Biochemist: A tryptophan stands out on a strand of this site, on a DUF11 domain-containing protein from Moraxella.

The target is: MTVSPPQTPQQGSSAGIWSVVNAFIVQNINGQETLTPINADTTVKSGDTLEYQGLFTNNSPERVRSMEVTLSIADGLVLVGGIHPKFPHATIDGSRFTRSPIRANIGGQVQELPLSDYKALRWTLEDIGIGGTSVVKYRARLK

The starting antibody Fv is: VH: EVQLQQSGAELVKPGASVKLSCTASGFTLTDYLLHWVKQRPEQGLEWIGRIFPLRGDIKYDPKFQGKATITADTSSNSAYLQLSSLTSEDTAVYYCSRIKDVIGLLYWGQGTLVTVSA VL: DIQMTQSPSSLSASLGGKVTITCKASQDIFLVLAWYQHKPGKGPRLLIHYATTLLPGIPSRFSGSGSGRDYSFSISNLEPEDIATYYCLQELSGRTFGGGTKLEIK

A model of the two together, with the target as the first chain:
């Protein structure tokens, strides 16, 4: 997901899955985290930490047993953490997804790749009840 | 314009049952989850449950399981709340409500007062 | 089962003043929380959804904030029409109202 103003959810056609991705500036005020919505009039500065939240609501008559959600990390952003749910699949090349944390053999030693190499995150959301809402999120820094 | 019209006030005896109606206009009931909410002056607002009328899928708050029965009639664009084995604790105003789009109960009926009195 | 603890249960304030109401959830609710105004003889009125977003037509003197489990609602420049009971509602899993806050103006 690129840095963009929060969008209103698309109106569900009758009884479908409704989705929205919202973006926030993460601020710490006296040790208290505060999430400030990003909209068309919001200025975001280099070095700001942003939180992206994907909201998925099952407004259908049936449970959603399994649904796959992929959020990209735009070229101007660096993934820094705040990943929920934990241990999504991730990609460093845009095509092959591997369960995070991604490890590679470098010089004969297995090492975790830094989050800054990640280009997208993919979750499998399970058992989304009727009328239920599932949330995915991550935090990234604007370069 | 989205509207929810509820049936008139009810005066009922303990042990009886009552059935309240909520009729939608300006939208098709089968397209949305419809919620029921109980309001008592000293207890505040309580969520009773909701129905998805297309399939008749219903969920209740555990406190209302066995007390409340939610139904719908898609041909009349109406939903119903039946309350059984009435006691003084059931004296309240009952609202039906529809969500905005993803979250938020935005559209509300005018409420129906149920008074349980011997 | 998500519990909502709303504080205070009642409030008395002067016209033109500011009040703050809090709700604490038993678990993270990821901003999936709304604030309602309820006046006798009327249905509840949705003021704020997704914790911070005012509905169209709601005056900017109403505000909401928070994250995680902890959420706040404020009214500044209090006016006589603000006399009401206010509720938070979590919508992440089921629906749970807070216990309500009765606002009176002296």
């Amino acid at each position: 997901m690129t840095v963009s103003p929060p969008q209103t959810p698309q109106q569900g056609s009758s009884a479908g899955i409704w989705s929205v991705v919202n973006a926030f500036i993460v601020q710490n005020i006296n040790g208290q985290e505060t999430l400030t919505p990003i909209n068309a009039d919001t200025t975001v500065k280099s070095g700001d930490t942003l939180e992206y939240q994907g909201l998925f609501t099952n407004n259908s008559p049936e449970r959603v047993r399994s649904m796959e959600v992929t959020l990209s990390i735009a070229d101007g952003l660096v993934l820094v953490g705040g990943i929920h749910p934990k241990f999504p699949h991730a990609t460093i090349d845009g095509s092959r997804f591997t369960r995070s944390p991604i490890r590679a053999n470098i010089g004969g030693q297995v090492q975790e790749l830094p989050l800054s190499d990640y280009k997208a995150l993919r979750w499998t959301l399970e058992d989304i009840g009727i009328g239920g809402t599932s949330v995915v999120k991550y935090r990234a820094r604007l370069k | 314009e989205v509207q929810l019209q509820q049936s008139g006030a009810e005066l009922v005896k303990p042990g009886a049952s009552v059935k309240l109606s909520c009729t939608a206009s300006g939208f098709t009931l089968t397209d949305y989850l419809l919620h029921w909410v109980k309001q008592r002056p000293e207890q505040g607002l309580e969520w009773i449950g909701r129905i998805f009328p297309l399939r008749g899928d219903i969920k209740y708050d555990p406190k209302f399981q066995g007390k409340a029965t939610i139904t719908a009639d898609t041909s009349s664009n109406s939903a119903y709340l039946q309350l059984s084995s009435l006691t003084s604790e059931d004296t309240a105003v009952y609202y039906c409500s529809r969500i905005k789009d993803v979250i938020g109960l935005l559209y509300w009926g005018q409420g129906t007062l149920v008074t349980v009195s011997a | 089962d998500i519990q909502m603890t709303q504080s205070p249960s009642s409030l008395s304030a002067s016209l033109g003043g500011k009040v703050t109401i809090t709700c604490k959830a038993s678990q993270d609710i990821f901003l999936v929380l709304a604030w309602y105004q309820h006046k006798p003889g009327k249905g509840p009125r949705l003021l704020i959804h997704y914790a911070t977003t005012l509905l169209p037509g709601i005056p900017s003197r109403f505000s909401g904030s928070g994250s995680g489990r902890d959420y706040s609602f404020s009214i500044s420049n209090l006016e006589p029409e603000d006399i009401a009971t206010y509720y938070c509602l979590q919508e992440l899993s089921g629906r749970t109202f807070g216990g309500g806050t009765k606002l009176e103006i002296k």

Numbering runs sequentially along each chain, not by an antibody scheme. What kind of evidence do we have?

Structural biologist: Every structure and every effect on binding is a computed estimate, presumably sensible but never measured. Each step mutates the running best and is compared with it.

Biochemist: Take light L92->F, in CDR-L3. The leucine rests on target T133.

Structural biologist: It comes out far behind in the prediction, with no reliable placement of the antibody. The space beside T133 may be too tight for a ring.

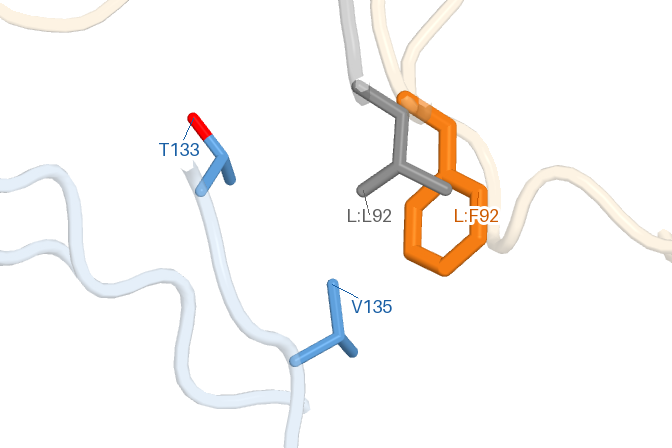
Light L92->F near target T133 and V135, with the old side chain gray, the new one orange and target residues blue. Only one of the repeated predictions is pictured each time, with dashes for its possible hydrogen bonds; the text goes by what most predictions agree on, which may be fewer bonds.

Biochemist: What about light L31->I, in CDR-L1, where leucine lies against target F24?

Structural biologist: The prediction puts it far behind and settles on no binding mode. Isoleucine is similarly greasy but branches nearer the backbone, so shape probably matters here.

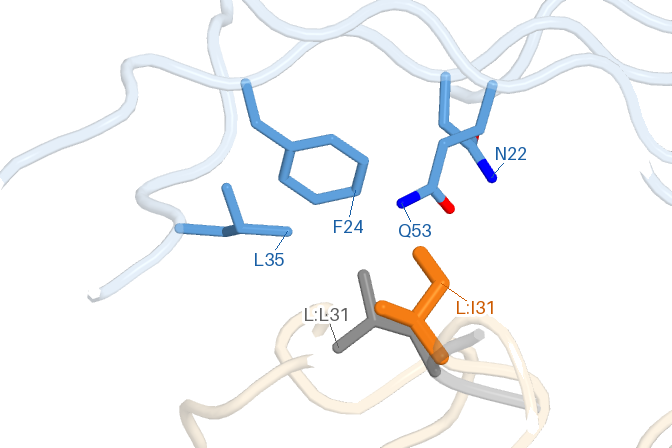
Light L31->I beside target F24 and L35.

Biochemist: And heavy I99->P? That CDR-H3 isoleucine only grazes target N59.

Structural biologist: Far behind, with the docking uncertain. So faint a contact hardly explains that; proline may distort the loop's backbone.

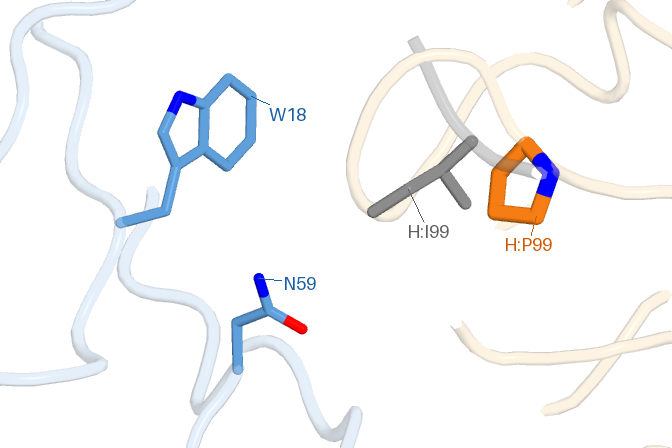
Heavy I99->P with target W18 and N59.

Biochemist: In CDR-H2, heavy D57 leans on target I130. How does D57->Y fare?

Structural biologist: It falls far behind, and no dependable complex emerges. Tyrosine can suit a hydrophobic neighbor, but perhaps lacks room here.

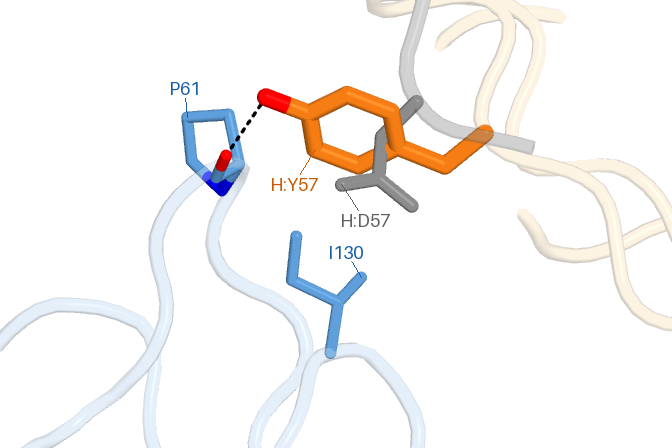
Heavy D57->Y near target P61 and I130.

Biochemist: Heavy D101->V changes a CDR-H3 aspartate lying against the target's tryptophan, W18. What happens?

Structural biologist: This one comes out behind in the prediction. Valine leaves W18 and merely brushes target N59, although light L31 gains contact with target L35. Losing the tryptophan contact may outweigh that gain.

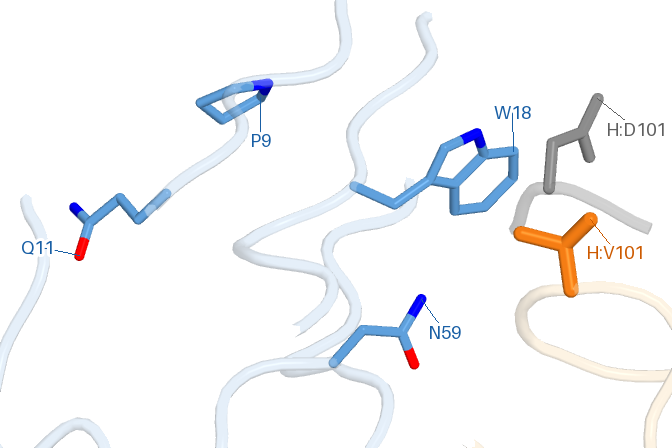
Heavy D101->V with target W18 and N59.

Biochemist: And light Y50->K, in CDR-L2? The tyrosine sits against target L55.

Structural biologist: It lands far behind, without a trustworthy pose. A flexible, charged lysine is probably a poor substitute for a broad ring against leucine.

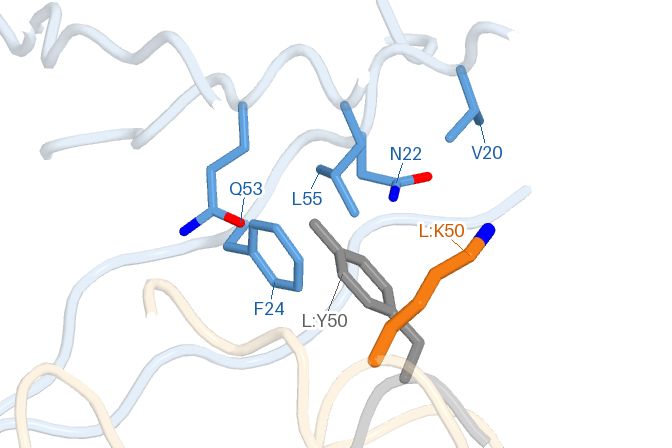
Light Y50->K among target N22, F24, Q53 and L55.

Biochemist: What of heavy Y32->H/F52->Y/I99->P? Y32, in CDR-H1, has no lasting target contact; F52, in CDR-H2, covers target S60 and P61; I99 skims target N59.

Structural biologist: Together they come out far behind, and the interface is unresolved. The proline fares similarly alone and could be enough, so the other mutations can't be judged.

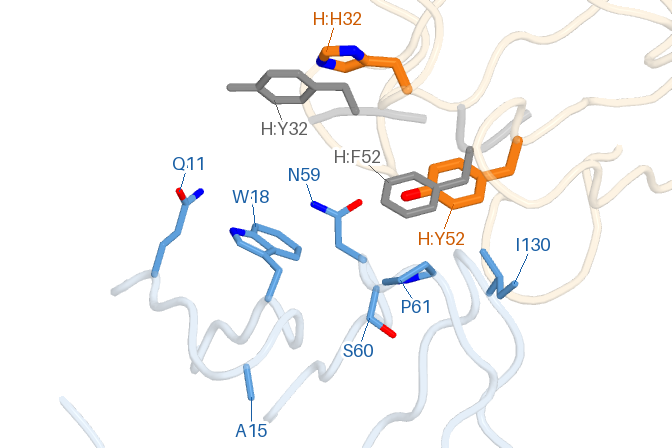
Heavy Y32->H/F52->Y near target W18, N59, S60 and P61.

Biochemist: How about heavy F52->W alone, over those same target residues, S60 and P61?

Structural biologist: Far behind in the prediction, with no convincing placement. The larger ring may not fit against this target loop.

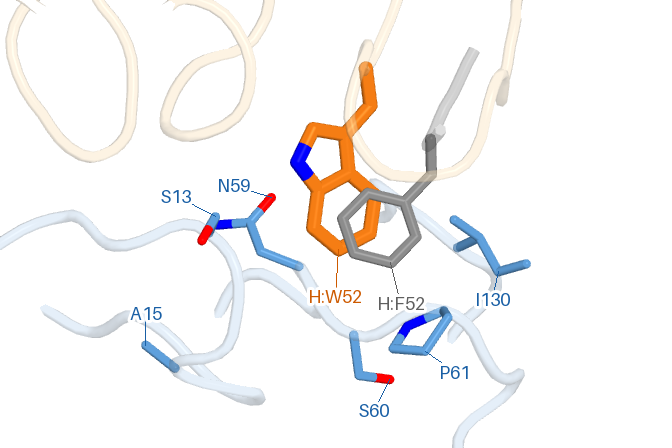
Heavy F52->W beside target S60, P61 and I130.

Biochemist: Now heavy F52->L/D57->F with light T52->M. The old residues touch target S60 and P61, I130, and P37, respectively.

Structural biologist: The combination ends up far behind, its docking unclear. No single mutation can be blamed, though a ring at heavy 57 echoes the earlier tyrosine.

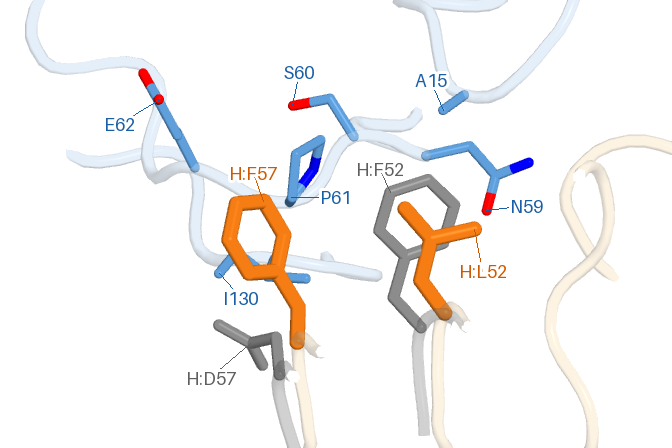
Heavy F52->L/D57->F laid onto the earlier design's pose, near target S60, P61 and I130.

Biochemist: Heavy L106->A shortens a CDR-H3 residue with no consistent target contact. What does that do?

Structural biologist: It comes out ahead in the prediction and becomes the running best. Alanine has no consistent contact either, but heavy F52 gains packing against target N59. The effect is presumably indirect, with a smaller side chain letting the loops settle differently.

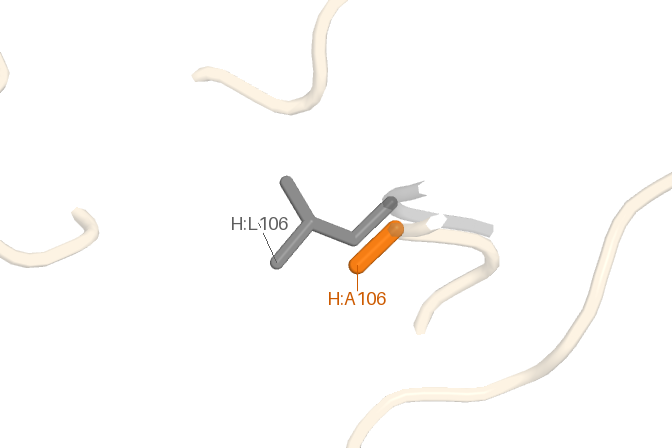
Heavy L106->A, with no target residue near enough to draw.

Biochemist: With that alanine carried forward, what about heavy D57->Y again? The aspartate still meets target I130.

Structural biologist: It comes out far behind the running best. Tyrosine lies against target P61 instead, while heavy F52 loses target I130 and heavy L54 loses P61. The ring seems to displace its neighbors, which fits the poor showing of every aromatic tried here.

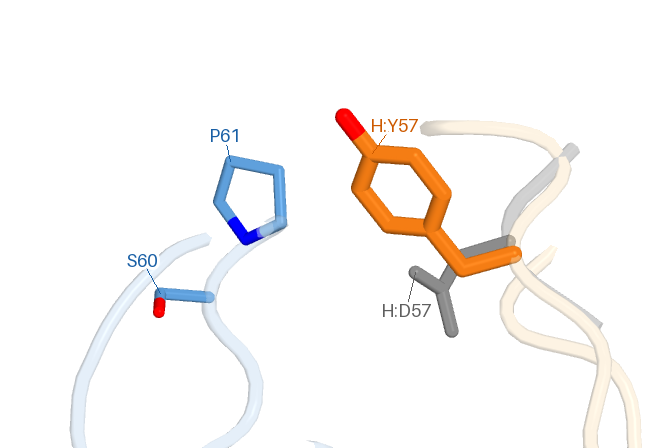
Heavy D57->Y near target S60 and P61, with the old binder laid onto the new pose.

Biochemist: And light F30->Y? This CDR-L1 phenylalanine nestles against target H84, V135 and K137.

Structural biologist: The prediction leaves it far behind, with no credible pose. Only a hydroxyl is added, so the spot may be cramped or unable to satisfy a polar group.

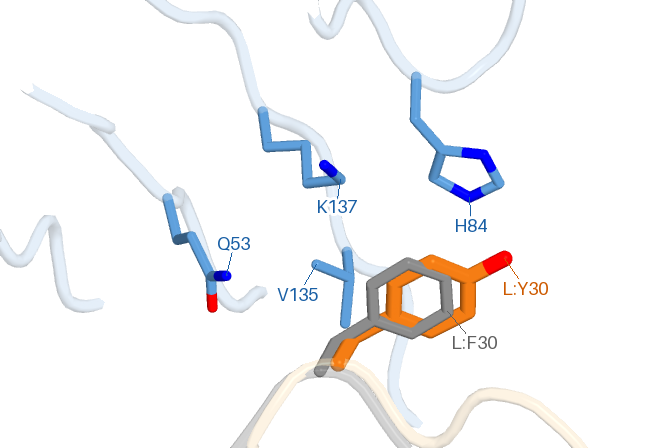
Light F30->Y against target H84, V135 and K137.

Biochemist: What about heavy V102->H, in CDR-H3? In the running best, valine touches target W18, S19 and V20, and its backbone hydrogen-bonds to target T57.

Structural biologist: Histidine comes out ahead and is kept. Its contacts narrow to W18, so their extent doesn't explain the result. Perhaps its flat ring suits the tryptophan better.

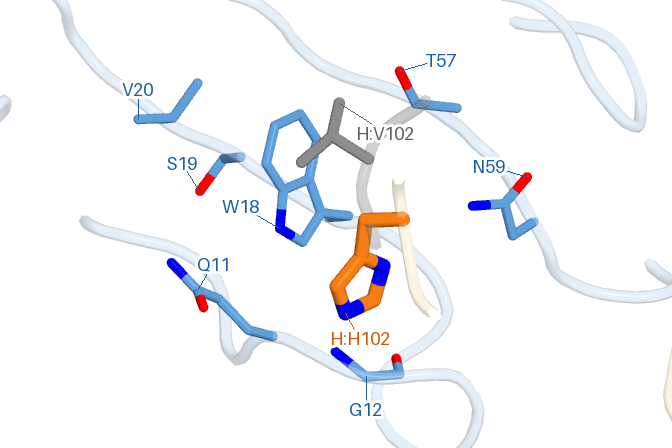
Heavy V102->H with target W18, S19, V20 and T57.

Biochemist: How does light F30->S do? The phenylalanine still lies on target H84, V135 and K137.

Structural biologist: Far behind in the prediction, and the antibody can't be placed reliably. With tyrosine also losing, I infer that this patch favors a sizable, wholly nonpolar side chain.

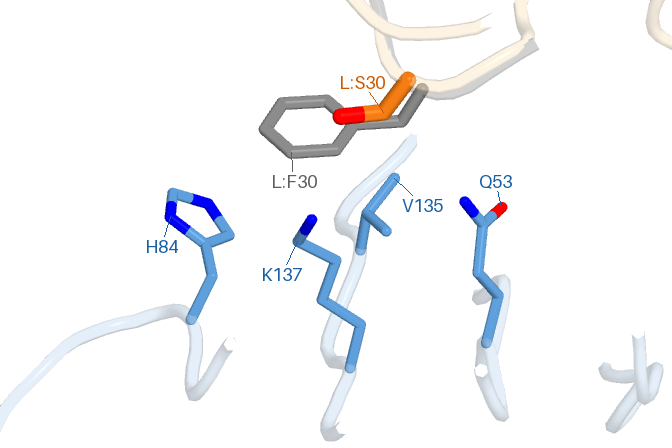
Light F30->S laid onto the earlier design's pose, near target H84, V135 and K137.

Biochemist: And heavy Y32->H/L54->I with light L55->E? Heavy L54 touches target P61, while the other two make no stable target contact.

Structural biologist: The trio comes out ahead in the prediction and becomes the running best. Heavy I54 stays on P61, and heavy H32 and light E55 still lack steady target partners. The contacts offer no clear explanation, and no mutation can take the credit alone.

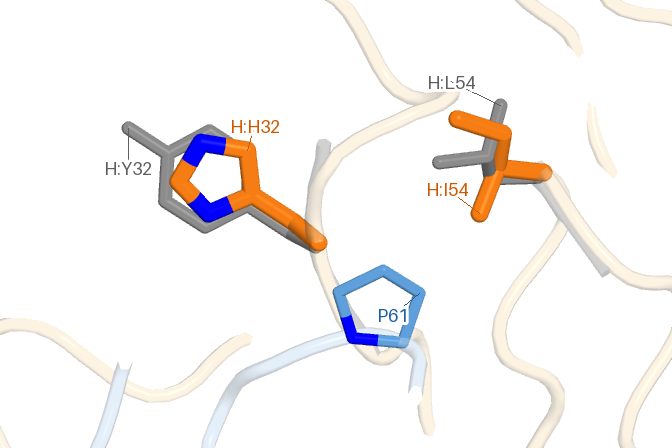
Heavy Y32->H/L54->I with target P61.

Biochemist: Which design is best overall?

Structural biologist: That one, carrying heavy Y32->H/L54->I/V102->H/L106->A and light L55->E. It comes out far ahead of the start, with a confidently predicted interface.

Its sequence is: VH: EVQLQQSGAELVKPGASVKLSCTASGFTLTDHLLHWVKQRPEQGLEWIGRIFPIRGDIKYDPKFQGKATITADTSSNSAYLQLSSLTSEDTAVYYCSRIKDHIGLAYWGQGTLVTVSA VL: DIQMTQSPSSLSASLGGKVTITCKASQDIFLVLAWYQHKPGKGPRLLIHYATTLEPGIPSRFSGSGSGRDYSFSISNLEPEDIATYYCLQELSGRTFGGGTKLEIK

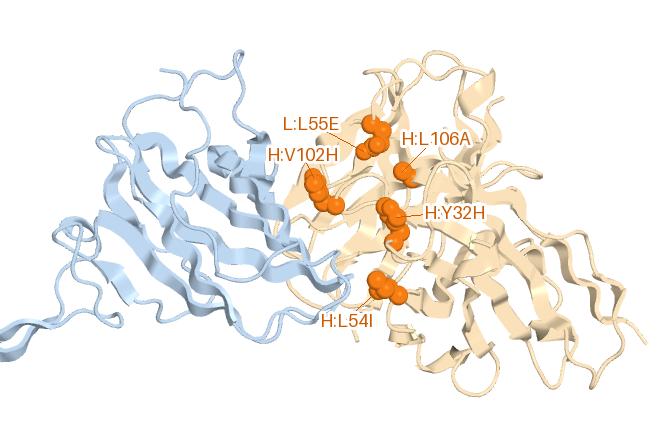
The whole final complex, target pale blue and binder pale orange, with side chains that differ from the start as orange spheres.

Biochemist: So what does this target want from a binder?

Structural biologist: On its strands, the predictions favor closely fitted aromatic and aliphatic side chains from the light chain. Keep phenylalanine at light 30 for target H84, V135 and K137, leucine at light 31 for target F24 and L35, and leucine at light 92. Light Y50 covers target N22, F24 and L55 and hydrogen-bonds to Q53. Light T52 meets target P37, while the light framework's G66 and S67, never varied, hydrogen-bond to the target backbone at L35 and E33.

On the target's loops, the predictions favor phenylalanine at heavy 52, against target N59, S60, P61 and I130, with heavy I54 on P61 and the small heavy D57 on I130. Two unvaried arginines add polar links: heavy R50 to the backbone of target I130, and heavy R55 in a salt bridge with target E62.

In CDR-H3, they favor heavy D101 over valine, a small residue at heavy 106, and histidine at heavy 102. In the final model, that histidine packs against and hydrogen-bonds to target W18, and makes a backbone hydrogen bond to target N59.

They argue against proline at heavy 99, tryptophan at heavy 52, rings at heavy 57 or light 92, isoleucine at light 31, lysine at light 50, and hydroxyl-bearing side chains at light 30. At these contacts, even a conservative mutation can cost much of the predicted binding.